Designing a minibinder against the major MR/P fimbria protein

The target is the major MR/P fimbria protein, with the sequence MNALTTLKAALALALGVTAQGVLAKDGTVNFSGSIIDAPCSIMGGDANQTVDLGQISNSVLAAGGVGTRSPLVDFTIKLTGCGVVAKTARVTFAATADPANATLLAVTGGATGVGIQISTGGGRQVVNPGAASQNFQLRQGDNELQFQAAYVSTSTQVRPGAANAMAQFTVSYQ

The starting binder has the sequence GGPLLFIGPPLPVPLEFKPGMSKEEMIAALREAIRELRELPDKVEAAFRIRQAERMIRELENQ

In silico complex, binder last:
Amino acid sequence: MNALTTLKAALALALGVTAQGVLAKDGTVNFSGSIIDAPCSIMGGDANQTVDLGQISNSVLAAGGVGTRSPLVDFTIKLTGCGVVAKTARVTFAATADPANATLLAVTGGATGVGIQISTGGGRQVVNPGAASQNFQLRQGDNELQFQAAYVSTSTQVRPGAANAMAQFTVSYQ
Amino acid sequence: GGPLLFIGPPLPVPLEFKPGMSKEEMIAALREAIRELRELPDKVEAAFRIRQAERMIRELENQ
């Protein structure tokens, strides 16, 4: 009775020791972010956006002559946790300027004779690549900085194709 | 999909879409940026930024 019980316990402990090293983990979670010296935070889920400008007819852009603009598409940059110290914000979009019109972002992917305009105020205030936007008035707490994007023809001959761009933004506070 | 404007904070490695780049050249530039991101000392930051670049590649591939 005692010898058999002792042998079974010893065997169970030996098997338990050999099995422990096989399944060490179930998965991983990565945490990423930064602490910035700024009066507002940028919401992580909204910091990276893809703005779909739609499929725009090259003949519509060409028929209106140089400077014809496609329909505006809205996008926002969301600031959170703004304190009482910051009064206004400006946004700078770093992107390659269109070689024919420096107020526009250059497009890539095959299309020619078109660039992308970023604007505020429903298209009334253009934001040039590399230049600070107009002032946005900030309120304490959460703020949404509203922008628009559209294609603008730079030639009377607009060649069809993909018309993509990338802009990296920074926010400055006053 | 349609034509795309990518908006985001700066990547901590060089990335530029030059006029005249094809979709394939844009994807190649993003893959090179991913290779450089893997060399960063902060591996958690690198993983996050790699996911950002991989999302951009998927968007371009779905065009």
């Amino acid at each position: 009775m005692n010898a058999l019980t002792t042998l079974k316990a010893a065997l169970a402990l030996a098997l338990g020791v050999t099995a422990q090293g096989v399944l060490a983990k179930d998965g991983t979670v990565n945490f990423s972010g930064s602490i910035i010296d700024a009066p507002c935070s940028i919401m992580g889920g909204d910091a990276n956006q893809t703005v779909d400008l739609g499929q725009i007819s090259n003949s519509v852009l060409a028929a209106g002559g140089v400077g014809t603009r496609s329909p505006l598409v809205d996008f926002t940059i969301k600031l959170t946790g703004c304190g009482v110290v910051a009064k206004t914000a400006r946004v700078t979009f770093a992107a390659t300027a269109d070689p024919a019109n420096a107020t526009l972002l250059a497009v890539t992917g095959g299309a020619t004779g078109v660039g992308i305009q970023i604007s505020t105020g429903g298209g009334r205030q253009v934001v040039n690549p590399g230049a600070a936007s107009q002032n946005f008035q900030l309120r304490q707490g959460d703020n949404e900085l509203q922008f628009q994007a559209a294609y603008v023809s730079t030639s009377t001959q607009v060649r069809p194709g993909a018309a993509n761009a990338m802009a990296q933004f920074t926010v400055s506070y006053q | 999909g349609g034509p795309l404007l990518f908006i985001g904070p700066p990547l901590p490695v060089p990335l530029e879409f030059k006029p005249g780049m094809s979709k394939e050249e844009m994807i190649a530039a993003l893959r090179e940026a991913i290779r450089e991101l893997r060399e960063l000392p902060d591996k958690v930051e690198a993983a996050f930024r790699i996911r950002q670049a991989e999302r951009m590649i998927r968007e371009l591939e779905n065009q």

Every structure and binding effect described here is predicted by computation rather than measured.

Round 1 changes V to E at position 44, in the binder's second helix. In terms of predicted binding, this is neither a gain nor a loss. V44 rests against target F31, whereas the charged E44 only grazes it, which suggests that this hydrophobic contact contributes little. The starting sequence remains the working design.

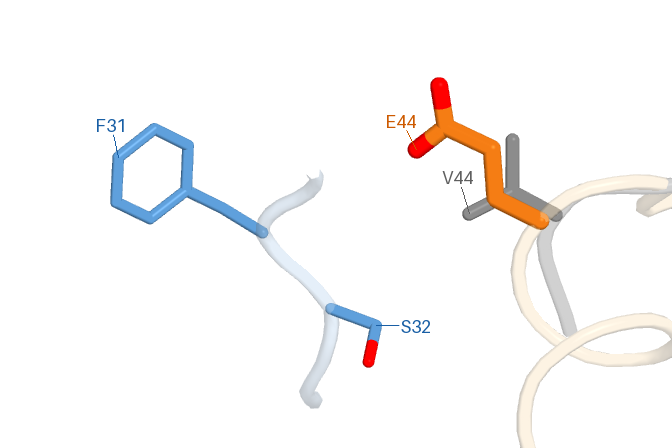
V to E at position 44 beside target F31 and S32, with the old side chain gray, the new one orange and target residues blue. Dashes in these pictures mark polar contacts in a single prediction; only those that persist from model to model count as bonds in the text.

Round 2 changes F to Y at position 6, in the binder's strand. The sequence containing Y6 is predicted to bind more loosely. F6 lies against target T50 and M166 while its backbone hydrogen-bonds to target A165 and A167. The variant cannot be placed reliably, but the added hydroxyl may be awkward to accommodate here. F6 stays.

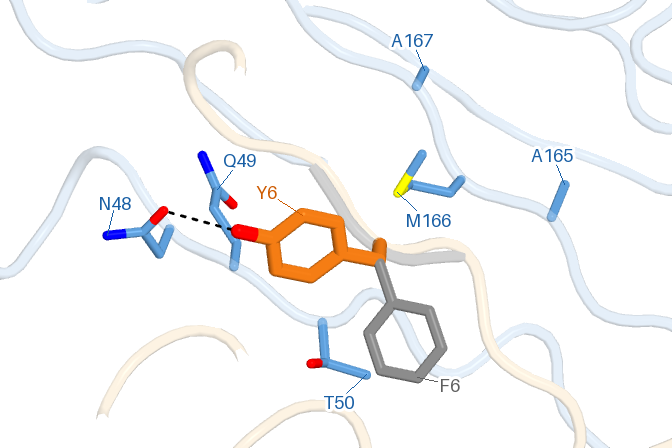
F to Y at position 6, near target T50, A165, M166 and A167.

Round 3 tests M to K at position 26, in the first helix, and the computed result is a loss in affinity. M26 contacts target T108 and N164. The variant's binding arrangement is uncertain, though a long, charged side chain plausibly fits poorly so close to the target. The mutation is dropped.

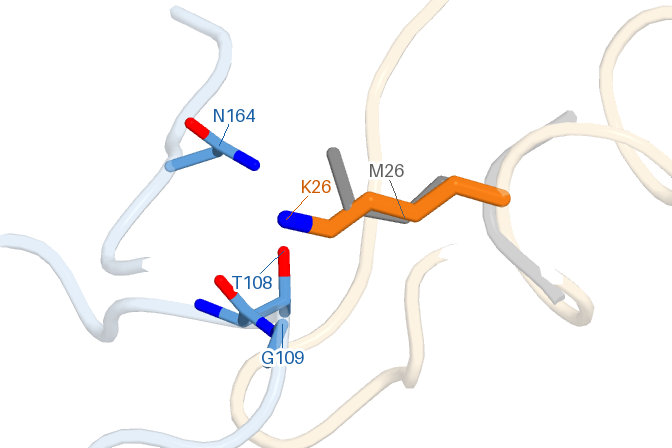
M to K at position 26, laid onto the earlier design's pose, near target T108, G109 and N164.

Round 4 evaluates L to F at position 15 together with F to E at position 17, and the result is predicted to be a looser binder. Both original loop residues lean on target M166, and the backbone of F17 hydrogen-bonds to target T96. No dependable pose emerges. Extra bulk at 15 or charge at 17 could disturb the nonpolar cover over M166, but their effects cannot be separated. Neither is kept.

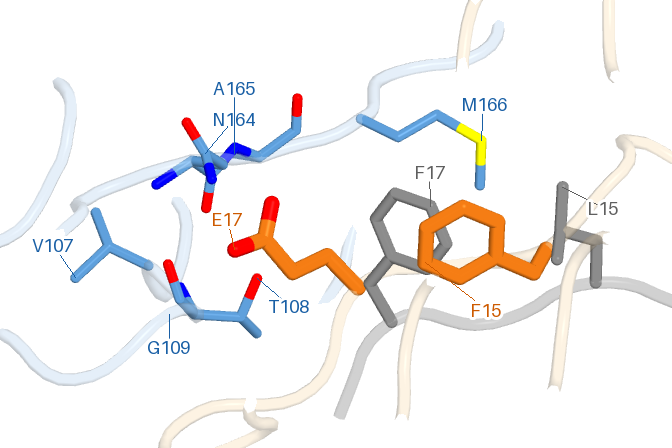
L to F at position 15 and F to E at position 17, laid onto the earlier design's pose, near target T108 and M166.

In round 5, with L to I at position 60, predicted binding comes out about equal to that of the working design. L60, in the second helix, only brushes target N164, and its isomer makes no lasting target contact, so little seems to be at stake. L60 stays.

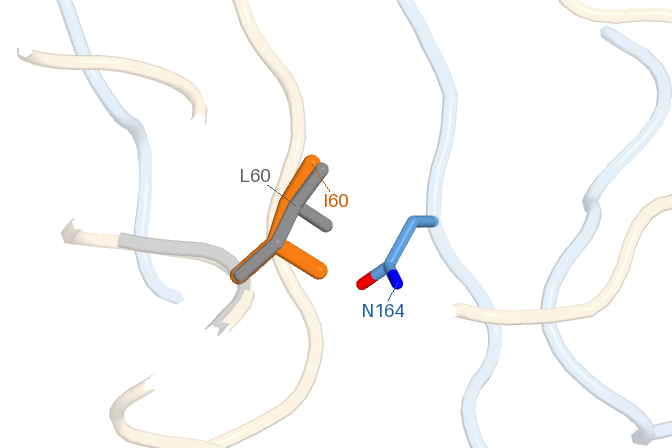
L to I at position 60, near target N164.

Round 6 swaps G to I at position 8, and the binder ends up stronger in the prediction. Glycine offers only backbone hydrogen bonds, to target A167 and F169. Isoleucine keeps them and adds side-chain contact with target M166 and Q168. Its β-branched shape also favors a strand, which may steady the pairing. Elsewhere, binder L5 gains contact with target V51, and binder L11 and E16 form hydrogen bonds to target Q168 and T96 respectively, while binder P10 leaves Q168. I8 enters the working design.

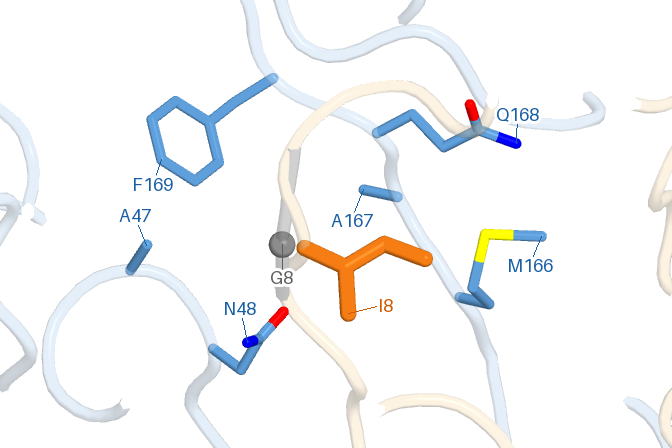
G to I at position 8, near target M166, A167, Q168 and F169.

Round 7 changes L to F at position 60. For predicted binding, this is a step backward from the working design. The ring reaches target N164 more fully than leucine does, but binder M26 loses its contact with N164, and binder E59 loses both its packing and its hydrogen bond with target T50. The added bulk seems to cost more in neighboring contacts than it earns. L60 is retained.

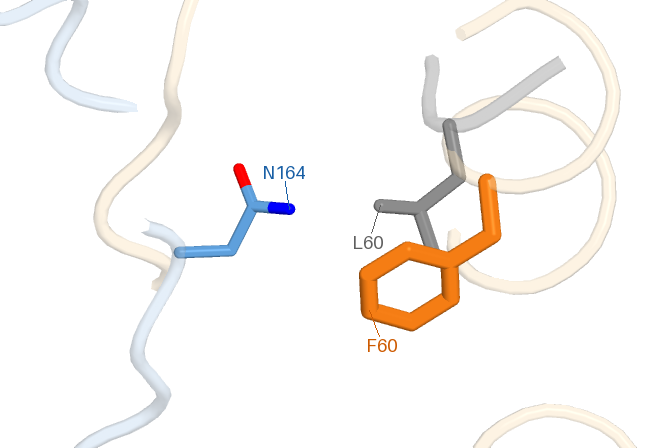
L to F at position 60, beside target N164.

Round 8 combines M to H at position 26 with R to Y at position 55. This sequence is predicted to bind far more loosely. In the working design, M26 meets target T108 and N164, and R55, in the second helix, skims target N48 and T50. Either rigid ring might crowd the interface, but the variant has no trustworthy pose and neither mutation is tested alone. Both are discarded.

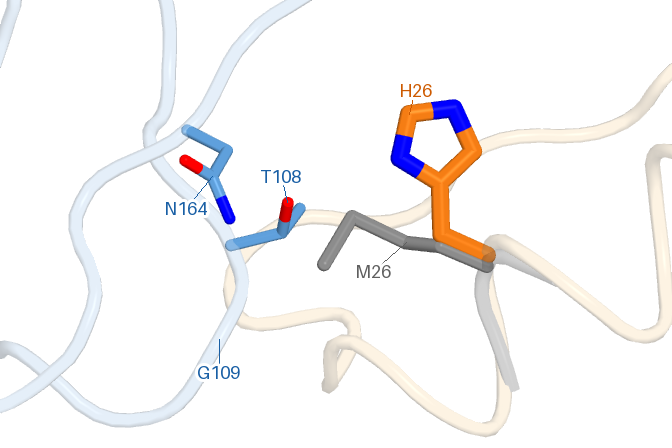
M to H at position 26, laid onto the earlier design's pose, near target T108, G109 and N164.

Round 9 pairs F to W at position 6 with L to I at position 11, and the computed result is a gain in affinity. W6 preserves the backbone bonds and the contacts with target T50 and M166, and its larger ring extends to target N164, which binder M26 no longer contacts. In the loop, I11 makes the same backbone bond to target Q168 as L11. The broader ring is a plausible explanation, although the gain belongs to the pair. Both are carried forward.

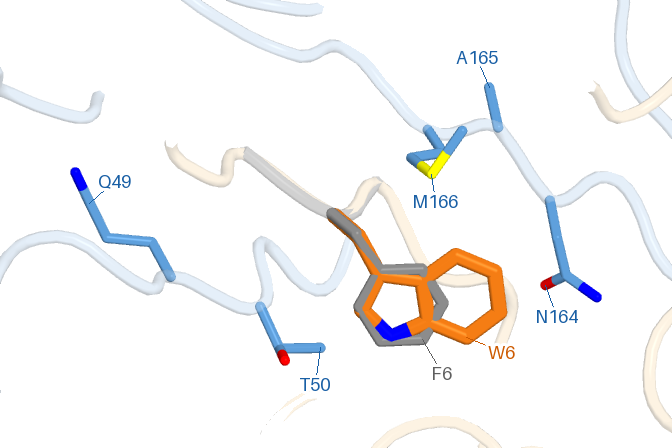
F to W at position 6, near target T50, N164, A165 and M166.

Round 10 evaluates W to L at position 6, giving what is predicted to be a far looser binder. The variant cannot be positioned with confidence. Leucine is hydrophobic, but probably too small to cover target T50, N164 and M166 as the flat indole ring does. W6 stays.

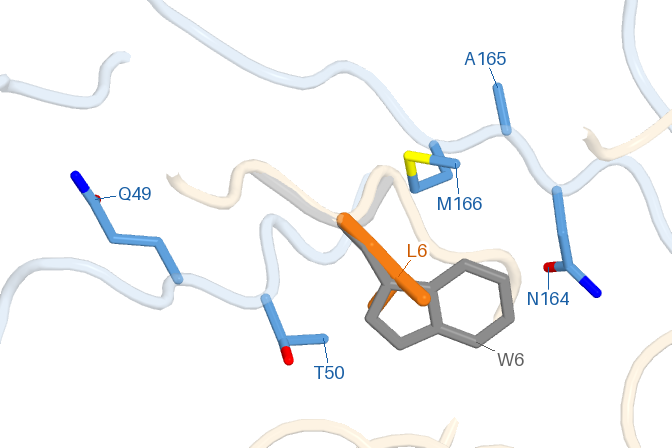
W to L at position 6, near target T50, N164 and M166.

In round 11, with W to K at position 6, predicted binding comes out much weaker, again without a reliable pose. Lysine puts a flexible, charged chain where the ring lay against target T50 and M166. Taken with the tyrosine and leucine results, this suggests that the site prefers a broad aromatic face without a projecting polar group. W6 is retained.

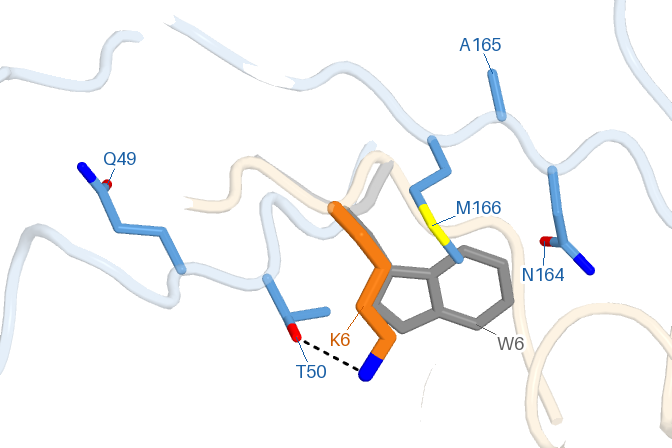
W to K at position 6, near target T50, N164 and M166.

Round 12 swaps P to G at position 9, just past the strand, and the binder ends up weaker in the prediction. The proline ring sits against target A47 and F169. Glycine makes only glancing contact with these and with target N48 and Q168, and binder P10 loses touch with target T170. Lost packing and a more flexible backbone probably both contribute. P9 stays.

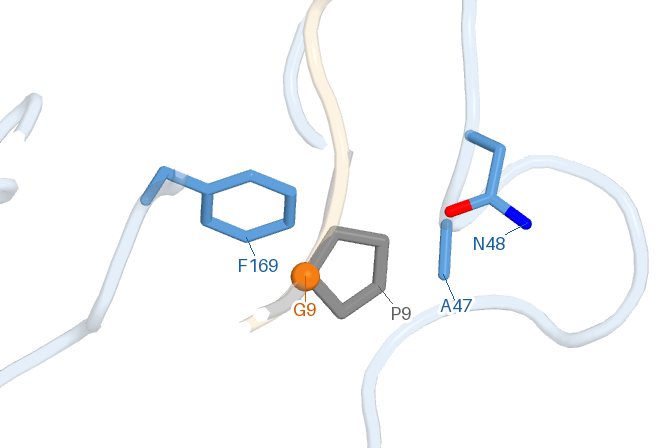
P to G at position 9, near target A47, N48 and F169.

Round 13 changes L to I at position 5, in the strand. In terms of predicted binding, this is a setback. Both residues make a backbone bond to target V51 and touch target L53, but isoleucine trades packing against target V51 and A165 for contact with target I116. The two side chains are the same size, so the position of the branch appears to matter. L5 is retained.

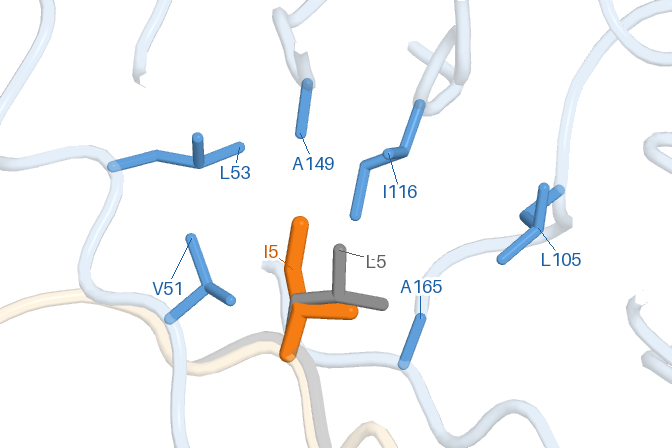
L to I at position 5, among target V51, L53, I116 and A165.

Round 14 changes I to S at position 7, and this sequence is predicted to bind much more loosely. I7 pairs its backbone with target Q49 and sets its side chain against target F75, F93 and F169. The variant has no dependable pose, but small, polar serine would be expected to leave this aromatic pocket unfilled. I7 stays.

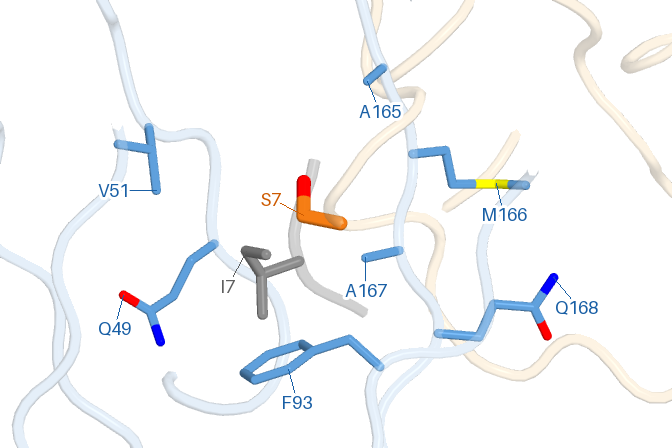
I to S at position 7, laid onto the earlier design's pose, near target Q49, V51 and F93.

Round 15 tests P to A at position 3, just before the strand, and the computed result is higher affinity. Alanine keeps the backbone bond to target L53 and the contacts with target G54 and Y151, gives up target Q55 and A163, and now also nestles against L53. Binder G2 gains a backbone bond to A163, L4 reaches target D52, and L5 exchanges packing against target V51 for target I118. Removing proline's constraint may let this end of the chain settle more closely. A3 joins the working design.

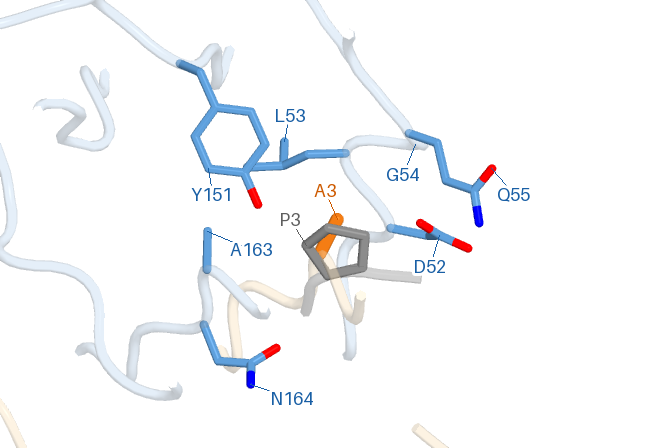
P to A at position 3, near target L53, G54, Q55, Y151 and A163.

Round 16 evaluates M to S at position 26, and the result is predicted to be a tighter binder. Serine only grazes target T108, which methionine pressed against. However, binder F17 now meets T108, and binder G20 forms a backbone bond to target V107. A small residue may give the binder's loop room to approach, a reading consistent with the poorer showing of the bulkier lysine and histidine variants. S26 is adopted.

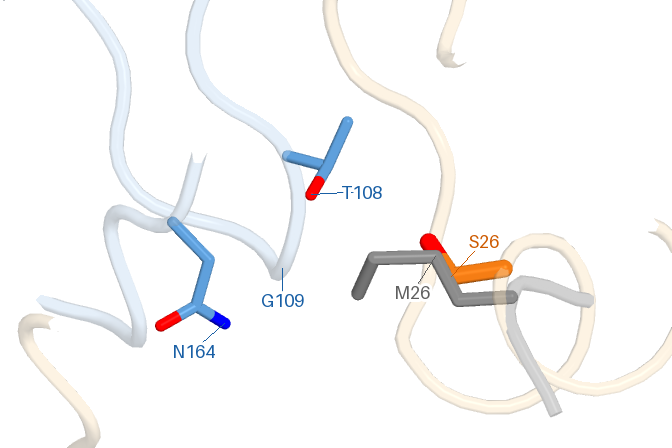
M to S at position 26, near target T108, G109 and N164.

In round 17, with L to H at position 4 and Q to H at position 52, predicted binding comes out weaker. H4, in the strand, retains leucine's contacts with target T50 and D52 and its backbone bonds to target N164 and A165. H52, in the second helix, still touches and hydrogen-bonds to target N48. Binder W6 loses packing against target A165 while P10 gains target F169, but these small shifts do not clearly explain the loss. Neither mutation is kept.

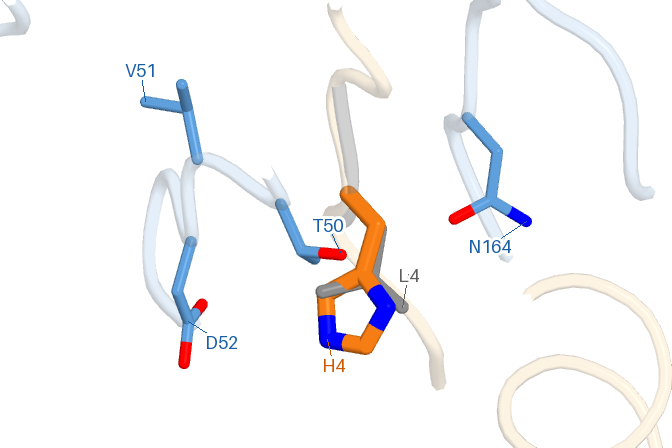
L to H at position 4, near target T50, D52 and N164.

Round 18 swaps I to L at position 7, and the binder ends up weaker in the prediction. Leucine keeps the backbone bond to target Q49, adds packing there, and still reaches target F75, F93 and F169. Binder A3 and R51 gain hydrogen bonds to target N164 and S32 respectively, while binder P9 loses contact with F169. The contacts alone do not account for the result, though isoleucine's shape and strand preference may suit the pocket better. I7 stays.

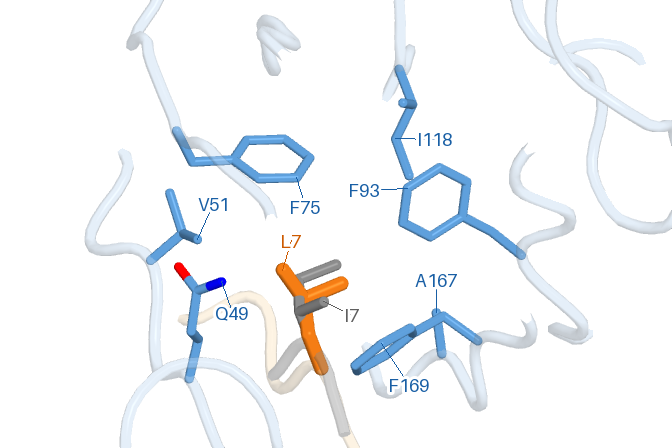
I to L at position 7, among target Q49, F75, F93 and F169.

Round 19 changes I to K at position 8. For predicted binding, this is a large step backward, and the variant cannot be placed reliably. Lysine probably forfeits the compact nonpolar contact with target M166 and Q168, and it brings a charge that the glycine originally here did not. I8 is retained.

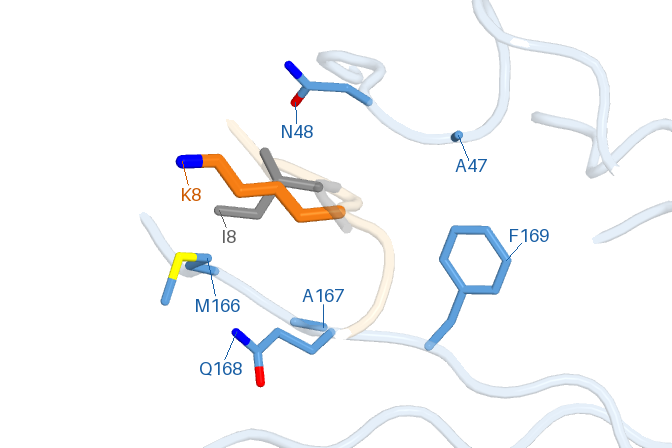
I to K at position 8, near target M166, Q168 and F169.

The best design is the one reached in round 16, which carries A3, W6, I8, I11 and S26 and is predicted to bind far better than the start. Its sequence is GGALLWIIPPIPVPLEFKPGMSKEESIAALREAIRELRELPDKVEAAFRIRQAERMIRELENQ

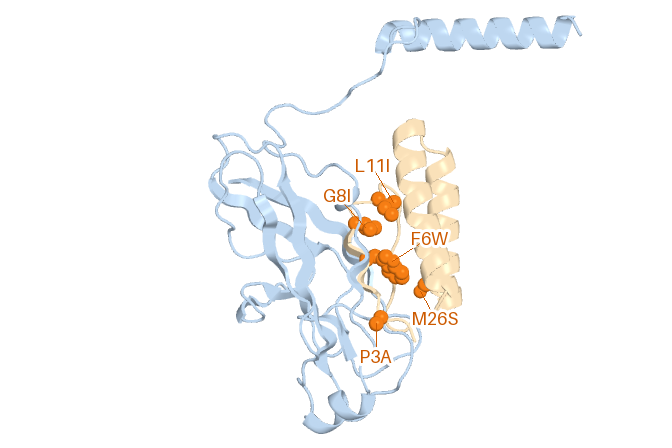
The final complex, with the target pale blue, the binder pale orange and the side chains that differ from the start shown as orange spheres.

Against this target, the predictions favor a binder strand, positions 4 to 8, whose backbone pairs with target Q49 and V51 on one side and A165, A167 and F169 on the other. Its side chains need closely matched hydrophobic shapes: leucine at 5 against target I118 and A165, and isoleucine at 7 among target F75, F93 and F169. On the opposite face, a broad aromatic ring at 6 covers target T50 and M166, with tryptophan favored alongside I11, and isoleucine at 8 meets target M166 and Q168. Alanine is preferred at 3 and proline at 9. A small residue at 26 appears to let the binder's loop lie along target V107 and T108, while binder L15 and F17 help cover target M166.

The predictions disfavor lysine at 6, 8 or 26, tyrosine or leucine at 6, serine at 7, glycine at 9 and phenylalanine at 60. Even exchanging leucine and isoleucine carries a predicted cost at 5 and 7, whereas the same exchange at the peripheral position 60, like glutamate at 44, makes little difference.